# Tuning an antibody Fv against a bacterial cyclophilin-like domain

The residue to watch on this bacterial cyclophilin-like domain-containing protein is a loop glutamate, just after a proline, which the starting antibody surrounds with basic side chains from both chains.

Target: MKLRLEVGNSRITASVIDSGTARDFLSLLPLQLRMGDLHRREKCAHLPRPLSESGTLTKNYEVGDLAYRLPEGDIAVFYRHDGQTVPTGLITIAKANSHLKALSAEGPVDVTIDLAK

Starting Fv: VH: QVQLVESGGGVVRPGRSLRLSCAASGFTFSDYKMNWVRQAPGKGLEWVAYIRDRGKYGYYRDSVKGRFTISRDDSKNTLYLQMNSLRTEDTAVYYCARTLYDEKTGSWIPRAFDVWGLGTTVTVSS VL: DIVMTQSPLSLSVTPGEPASISCRSSQSVLLFDGNNYLDWYLQKPGHSPQLLIYLASKRASGVPDRFSGSGSGTEYTLKISRVEAEDVGVYYCMQGTPYPRTFGQGTKLEIK

Structure prediction before any mutation:
Amino acid sequence: MKLRLEVGNSRITASVIDSGTARDFLSLLPLQLRMGDLHRREKCAHLPRPLSESGTLTKNYEVGDLAYRLPEGDIAVFYRHDGQTVPTGLITIAKANSHLKALSAEGPVDVTIDLAK
Amino acid sequence: QVQLVESGGGVVRPGRSLRLSCAASGFTFSDYKMNWVRQAPGKGLEWVAYIRDRGKYGYYRDSVKGRFTISRDDSKNTLYLQMNSLRTEDTAVYYCARTLYDEKTGSWIPRAFDVWGLGTTVTVSS
Amino acid sequence: DIVMTQSPLSLSVTPGEPASISCRSSQSVLLFDGNNYLDWYLQKPGHSPQLLIYLASKRASGVPDRFSGSGSGTEYTLKISRVEAEDVGVYYCMQGTPYPRTFGQGTKLEIK
């Protein structure tokens, strides 16, 4: 199963990692989010509701990860690796491997997330 | 009326355990993020632990990690703090605190503590 | 951890006069959503803390409009336009961006 992230004229495709958290995230789609920058490595937004925490917990991320940030329950897309972990934890929802430069601009970006089907 | 009432404080020797309880009433407890905050005698406020609405995982200040466990029983409207391996520096009044939900916007974005209990006193002395 | 530094640590005010308390954070508490996660509490003598201001400038329910908050980034101010006898106590700022949550050391307000 695949997601698409629409950022301006760019389209990012991500492969879903199946979990209770991911299925809960899919139930929110389509989403239109104004994603703000965090740590010059990720774009983040609040979700309309918290998700199930039944996915695999990790403190590590890779460039291209779409992940649920604990404990507050924000959604993040990582576009750069800064060599740090996320100490409070992440649950990875999907992975992308191309077109991430669209997310690296300073300041907020508008992102539409939906199923790619 | 929204209310939080702590209990379970007492005087214990170092190395012992206590379990604090916080009984909630007047709101839908399972919808709220909850915290423990402590205040040593004559000192300021110190955040101790957090648990999300319907949460499985606790988050802790470094000085209590591995010794304290925050938990909740949503069917009993009760928040807990299990305190093991107590030290003299854990001596404080312990407050239960509810994270604000902004009802006007339907939003959980705020992170302030809008309702506090009266506190329960923990004294750890040899 | 973000260190929150309040000034002054003690304040003596004539009733009816204004008061101002500042809080400085060691790092910005502006989050990705454009909000400044800085809250103010009052602890009256013998009582538990009560929320006054959240998100830097929003008054909590039931808080009189003589209390106001302002600031952004690393510097924040709580103002009381006219101090009343009931305002006596210790004022704390708290940041809400990363864990752990951290408080300032407190500012004691007394009446002259």
């Amino acid at each position: 199963m695949k997601l698409r992230l629409e950022v301006g004229n760019s389209r990012i495709t991500a492969s879903v990692i199946d979990s209770g958290t991911a299925r809960d995230f899919l139930s929110l789609l389509p989403l239109q989010l104004r994603m703000g920058d965090l740590h010059r490595r990720e774009k983040c937004a609040h979700l309309p509701r918290p998700l199930s925490e039944s996915g695999t917990l990790t403190k590590n991320y890779e460039v291209g990860d779409l992940a649920y940030r604990l404990p507050e329950g924000d959604i993040a897309v990582f576009y750069r690796h800064d060599g740090q972990t996320v100490p409070t934890g992440l649950i990875t929802i999907a992975k992308a491997n191309s077109h991430l430069k669209a997310l690296s601009a300073e300041g907020p970006v508008d992102v539409t997330i939906d199923l790619a089907k | 009326q929204v209310q939080l009432v702590e209990s379970g404080g007492g005087v214990v020797r170092p190395g012992r355990s206590l379990r604090l309880s916080c009984a909630a009433s007047g709101f839908t407890f399972s919808d709220y993020k909850m915290n423990w905050v402590r205040q040593a005698p004559g000192k300021g406020l110190e955040w101790v632990a957090y648990i999300r609405d319907r949460g499985k995982y606790g988050y802790y200040r470094d000085s209590v990690k591995g010794r304290f466990t925050i938990s909740r029983d949503d069917s009993k409207n009760t928040l807990y703090l299990q305190m093991n391996s107590l030290r003299t520096e854990d001596t404080a009044v312990y407050y239960c605190a509810r994270t604000l939900y902004d009802e006007k916007t339907g939003s959980w974005i705020p992170r302030a503590f809008d309702v506090w209990g009266l506190g329960t006193t923990v004294t750890v002395s040899s | 951890d973000i260190v929150m530094t309040q000034s002054p640590l003690s304040l003596s005010v004539t009733p009816g006069e204004p008061a101002s308390i500042s809080c400085r954070s060691s790092q910005s508490v502006l989050l990705f959503d454009g909000n400044n996660y800085l809250d103010w509490y009052l602890q009256k003598p013998g009582h538990s803390p009560q929320l006054l201001i959240y998100l830097a400038s929003k008054r909590a329910s039931g808080v009189p409009d003589r209390f106001s908050g302002s600031g952004s980034g690393t510097e924040y101010t709580l103002k009381i336009s006219r101090v009343e006898a009931e305002d006596v106590g210790v004022y704390y700022c708290m940041q809400g961006t990363p864990y752990p949550r951290t408080f300032g050391q407190g500012t004691k307000l007394e009446i002259k």

All structures and binding outcomes here are computed rather than measured. Antibody residues are marked heavy or light, and the rest belong to the target. Numbering runs sequentially along each chain.

## Round 1: heavy Arg52Gly/Tyr59Trp

In CDR-H2, heavy Arg52 salt-bridges Glu53 and hydrogen-bonds to Tyr68 and the Leu51 backbone, while heavy Tyr59 rests against Leu70 and Pro71. Bottom line on this pair: much poorer predicted binding. No reliable pose emerges, perhaps because glycine abandons the arginine's network or tryptophan crowds the loop.

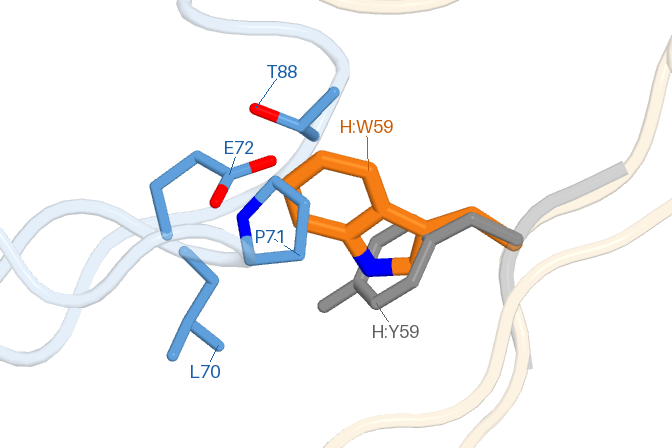
Heavy Tyr59Trp overlaid on the earlier pose, with the old side chain gray, the new orange, and target Leu70, Pro71, Glu72 and Thr88 blue. In every panel, a dashed line is a polar contact in that particular model; the text goes by what most predictions agree on, which may be fewer bonds.

## Round 2: heavy Tyr50Glu/Arg111Lys, light Phe32Leu

Heavy Tyr50 touches Pro71, heavy Arg111 pairs with Asp74, and light Phe32 covers Gly36, Cys44, Ala45, His46 and Asp74. Applied to this binder, the trio is predicted to be strongly detrimental. Docking becomes uncertain, plausibly from losing two aromatic faces.

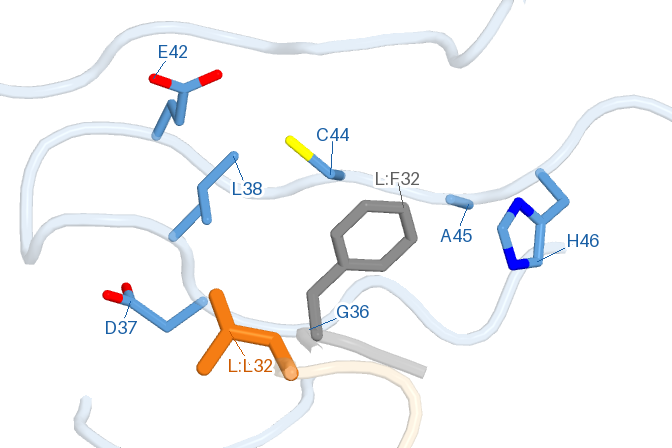
Light Phe32Leu overlaid on the earlier pose near target Gly36, Cys44 and His46.

## Round 3: heavy Asp53Gln, light Tyr99Phe

Heavy Asp53 grazes Pro50. Light Tyr99, in CDR-L3, contacts Pro71 and Thr88 and hydrogen-bonds to Glu72. In simulations, the variant is predicted to bind more favorably than the running best, and both substitutions carry forward.

Heavy Gln53 now packs against Pro50, while light Phe99 keeps only Pro71. Heavy Tyr50 gains a hydrogen bond to Glu72, as does the heavy Lys56 backbone to Glu53, although heavy Arg111 loses its Asp74 bridge. Shedding negative charge near an acidic site may help, but neither substitution is tested alone.

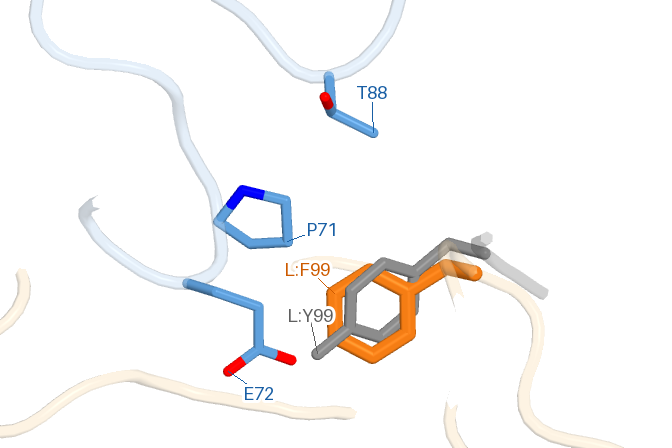
Light Tyr99Phe beside target Pro71, Glu72 and Thr88.

## Round 4: heavy Tyr59Thr, light Phe99Tyr

Both original rings touch Pro71, and heavy Tyr59 also hydrogen-bonds to the Thr88 backbone. Put simply, the pair is expected to make this binder stick far less tightly. Light Tyr99 regains Glu72, but the pose shifts and heavy Arg52 loses Tyr68. Heavy Thr59 keeps Pro71 yet is probably too short to reach Thr88.

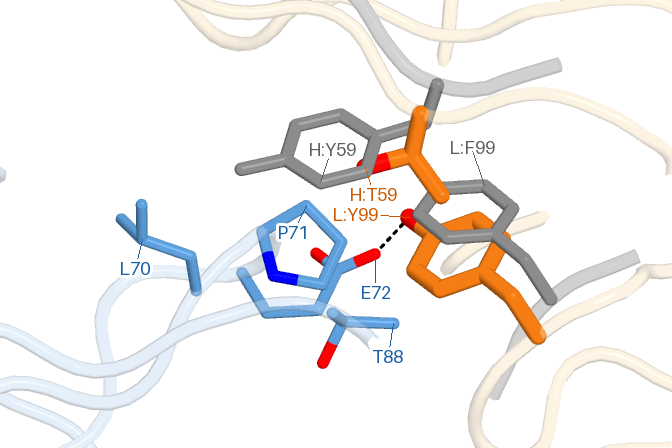
Heavy Tyr59Thr and light Phe99Tyr around target Pro71, Glu72 and Thr88.

## Round 5: heavy Arg54Gly, light Val29Leu/Phe99Tyr

Heavy Arg54 brushes Pro50, light Val29 has no lasting contact, and light Phe99 meets Pro71. Bottom line: much poorer modelled binding. The antibody shifts, light Tyr99 trades Pro71 for Thr88, and heavy Tyr50 and heavy Arg52 lose hydrogen bonds. Neither the glycine nor the leucine engages the target, so any effect of theirs is probably indirect.

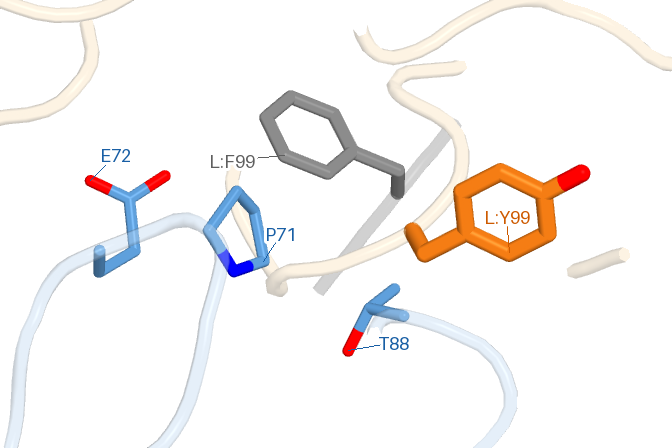
Light Phe99Tyr with target Pro71, Glu72 and Thr88.

## Round 6: light Phe32Leu/Phe99Tyr

Light Phe32, in CDR-L1, covers the patch around Cys44, and light Phe99 touches Pro71. Applied here, the pair is predicted to be highly detrimental. No dependable pose results, and leucine may lack the flat surface this patch suits.

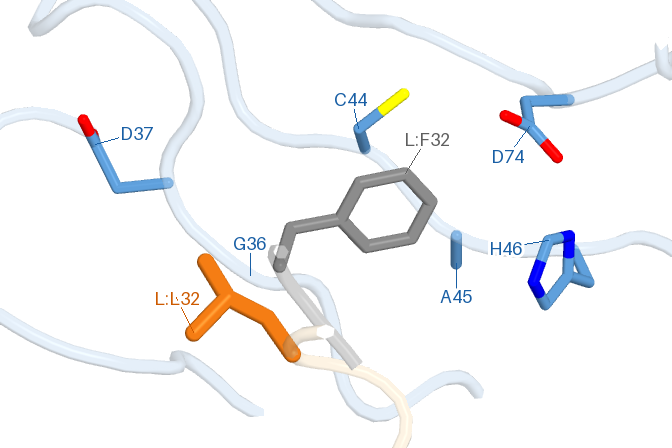
Light Phe32Leu with target Cys44, Ala45, His46 and Asp74.

## Round 7: heavy Arg52Leu, light Asp33Pro/Arg101Lys

Heavy Arg52 links Leu51, Glu53 and Tyr68, light Asp33 hydrogen-bonds to His46, and light Arg101 salt-bridges Glu72. In simulations, this variant is predicted to bind far less favorably than the running best. Its placement is unresolved, possibly because leucine and proline cannot replace those polar bonds.

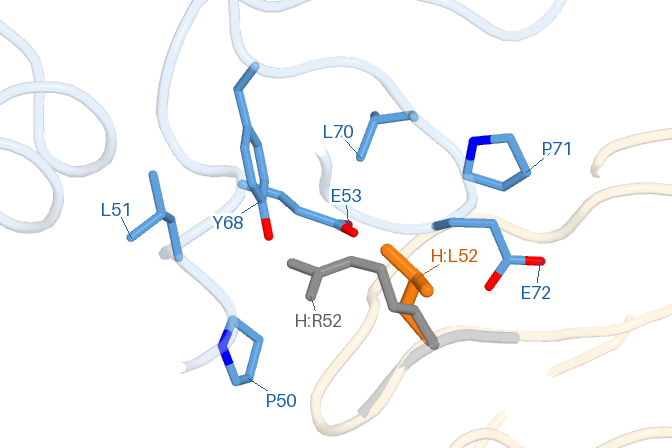
Heavy Arg52Leu overlaid on the earlier pose near target Leu51, Glu53 and Tyr68.

## Round 8: heavy Arg54Leu/Ile109Asn, light Val29Leu

Heavy Ile109, in CDR-H3, leans on His46, heavy Arg54 skims Pro50, and light Val29 lacks steady contact. Put simply, the modelled binder sticks much less tightly. Heavy Asn109 adds a hydrogen bond to His46, but the pose moves and CDR-H2 loses packing against Glu53, Tyr68 and Leu70. Neither leucine holds the target, though they might reshape their loops.

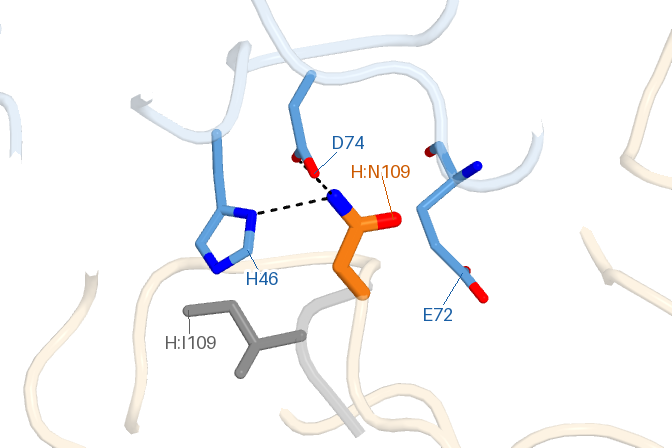
Heavy Ile109Asn with target His46, Glu72 and Asp74.

## Round 9: heavy Tyr50Lys/Tyr59Arg

Both tyrosines lie against Pro71, with heavy Tyr50 hydrogen-bonding to Glu72 and heavy Tyr59 to the Thr88 backbone. Bottom line: far poorer computed binding. No convincing pose remains, suggesting that extra positive charge cannot replace rings around the proline.

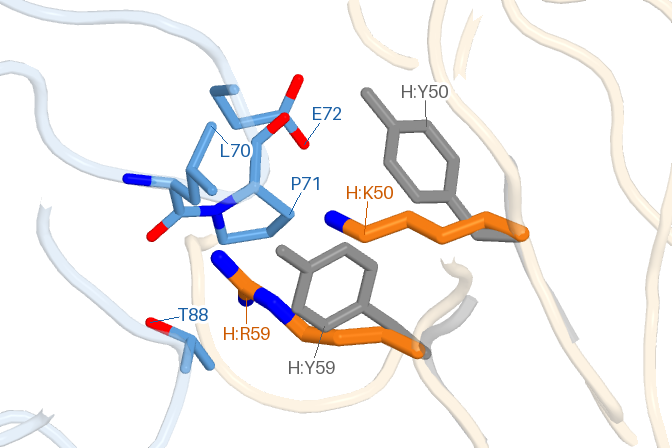
Heavy Tyr50Lys/Tyr59Arg overlaid on the earlier pose around target Pro71, Glu72 and Thr88.

## Round 10: heavy Arg111Ala, light Phe99Leu

In the running best, heavy Arg111 salt-bridges Glu72 and light Phe99 contacts Pro71. These substitutions are predicted to be very detrimental to binding. The pose becomes uncertain, perhaps because that target loop loses a charge partner and a ring together.

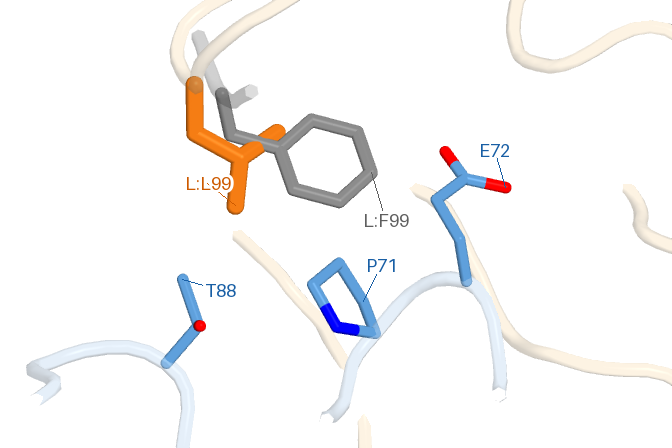
Light Phe99Leu overlaid on the earlier pose near target Pro71 and Glu72.

## Round 11: heavy Asp31Asn/Gly106Asn, light Phe99Tyr

Neither heavy position steadily touches the target, while light Phe99 sits against Pro71. From simulations of the complex, the variant is expected to bind less favorably than the running best. Light Tyr99 bonds to Glu72, heavy Trp108 reaches Arg49 and Pro50, and heavy Arg111 regains Asp74, but heavy Tyr59 loses its Thr88 hydrogen bond. These contacts do not readily explain the decline.

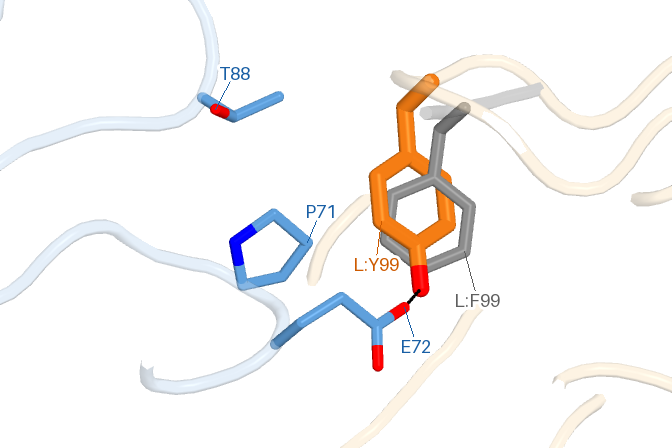
Light Phe99Tyr near target Pro71, Glu72 and Thr88.

## Round 12: heavy Tyr57His, light Phe32His

Heavy Tyr57 spans Glu53, Leu57 and Leu70, and light Phe32 covers the Cys44 patch. Put simply, the histidines are expected to loosen the grip greatly. No trustworthy pose appears, and smaller, more polar rings probably suit these largely nonpolar contacts poorly.

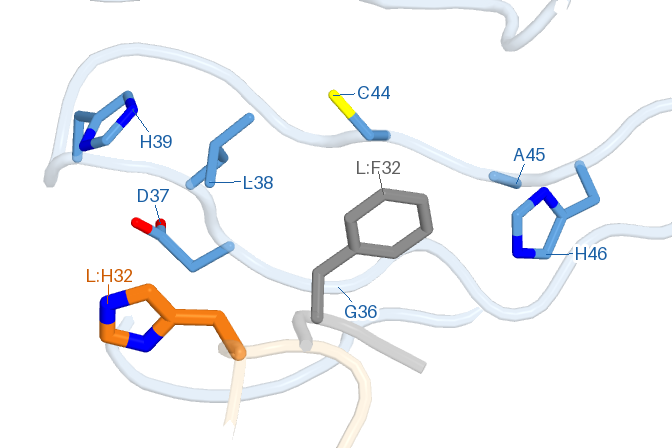
Light Phe32His with target Gly36, Cys44, Ala45 and His46.

## Round 13: heavy Gly55His, light Phe32Asn/Phe99Thr

Heavy Gly55 grazes Glu53, while the light phenylalanines cover the Cys44 patch and Pro71. Bottom line: much poorer predicted binding. The complex is poorly defined, plausibly because small polar groups cannot fill in for the rings.

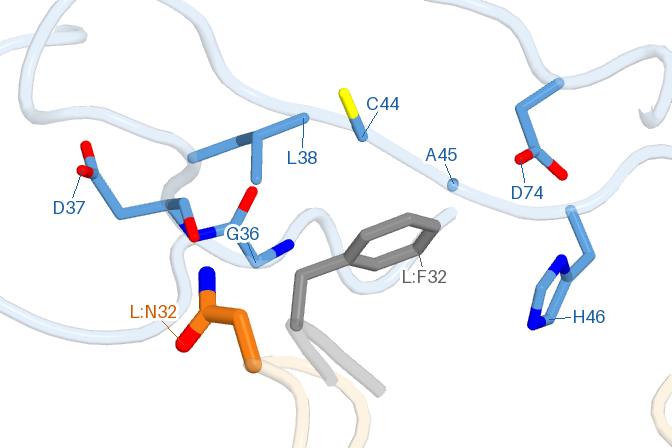
Light Phe32Asn overlaid on the earlier pose near target Cys44, His46 and Asp74.

## Round 14: heavy Gly55Asn/Tyr57Lys

Heavy Gly55 just reaches Glu53, and heavy Tyr57 lies across Glu53, Leu57 and Leu70. Applied to this binder, the pair is predicted to be detrimental. Heavy Asn55 hydrogen-bonds to Glu53, but heavy Lys57 only brushes the tyrosine's partners, and heavy Tyr50 and heavy Arg52 lose contacts. Those losses likely outweigh the new bond.

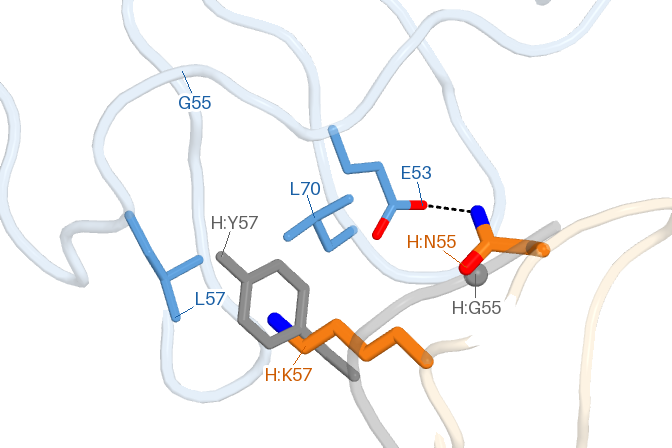
Heavy Gly55Asn/Tyr57Lys with target Glu53, Leu57 and Leu70.

## Round 15: heavy Lys33Glu, light Arg101His

Heavy Lys33 in CDR-H1 and light Arg101 in CDR-L3 both salt-bridge Glu72. In simulations, this variant is predicted to bind far less favorably than the running best. It finds no clear pose, probably because Glu72 loses positive partners and faces another acid.

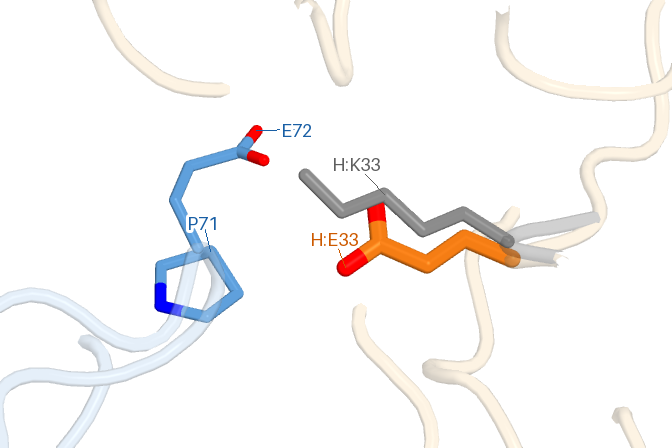
Heavy Lys33Glu overlaid on the earlier pose beside target Pro71 and Glu72.

## Round 16: heavy Lys33His/Arg111Asp, light Tyr37Thr

Both heavy residues pair with Glu72, and light Tyr37 skims His46. Put simply, the modelled binder sticks far less tightly. Its placement is unreliable, likely because a mostly neutral histidine and an aspartate complement Glu72 and Asp74 poorly.

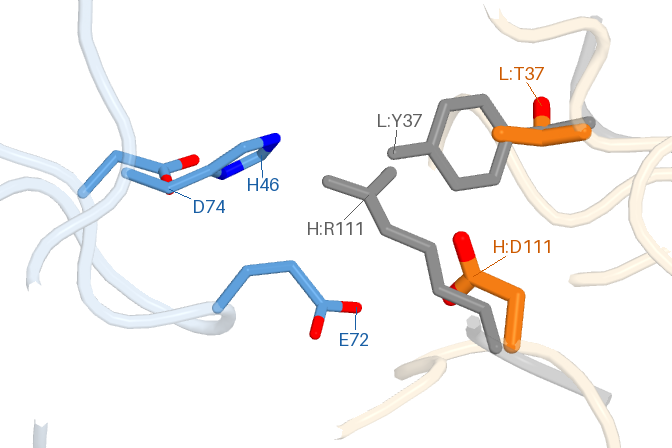
Heavy Arg111Asp and light Tyr37Thr overlaid on the earlier pose near target His46, Glu72 and Asp74.

## Round 17: heavy Ile109Asn/Phe113Met, light Thr97Leu

Heavy Ile109 touches His46, whereas heavy Phe113 and light Thr97 make no lasting target contact. Bottom line: improved predicted binding, and all three carry forward.

Heavy Asn109 keeps the His46 packing and adds a hydrogen bond, while heavy Arg52 gains Pro71. The methionine and leucine still lack steady contact and may adjust the loops from behind. The same asparagine bond accompanies a large predicted loss in round 8, so the accompanying substitutions appear to matter.

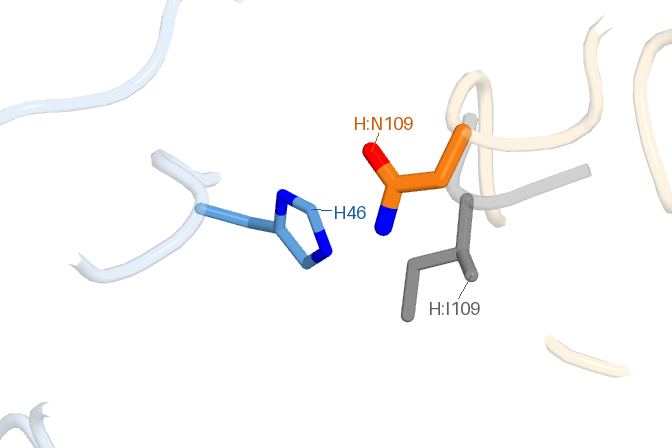
Heavy Ile109Asn beside target His46.

## The resulting design

The overall best carries heavy Asp53Gln/Ile109Asn/Phe113Met and light Thr97Leu/Tyr99Phe. It is predicted to bind far better than the start, with a confidently modelled interface.

Final Fv: VH: QVQLVESGGGVVRPGRSLRLSCAASGFTFSDYKMNWVRQAPGKGLEWVAYIRQRGKYGYYRDSVKGRFTISRDDSKNTLYLQMNSLRTEDTAVYYCARTLYDEKTGSWNPRAMDVWGLGTTVTVSS VL: DIVMTQSPLSLSVTPGEPASISCRSSQSVLLFDGNNYLDWYLQKPGHSPQLLIYLASKRASGVPDRFSGSGSGTEYTLKISRVEAEDVGVYYCMQGLPFPRTFGQGTKLEIK

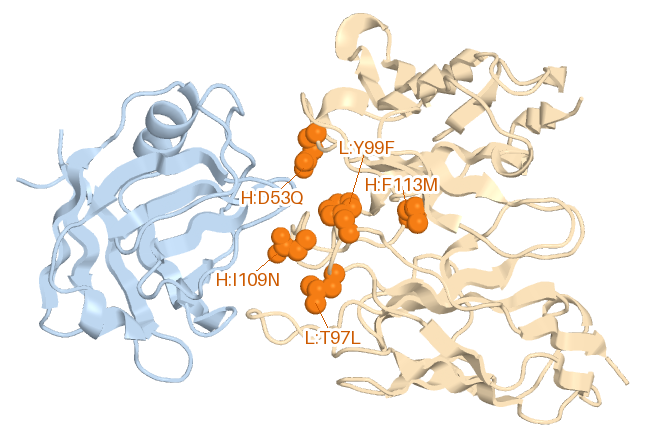
The final complex, with the target pale blue, the binder pale orange, and side chains differing from the start as orange spheres.

## What this target wants

The predictions favor positive partners for the target's acids: heavy Lys33, heavy Arg111 and light Arg101 around Glu72, and heavy Arg52 at Glu53. They also favor aromatic packing, with heavy Tyr50, heavy Tyr59 and light Phe99 around Pro71, heavy Tyr57 across Leu57 and Leu70, and light Phe32 on the Cys44 patch. His46 accommodates hydrogen-bonding partners at light Asp33 and heavy Asn109.

They argue against placing acids opposite Glu72, replacing heavy Arg52 with an uncharged residue, or trading those rings for smaller or charged side chains. Because substitutions always come in groups here, each single-position preference is an inference.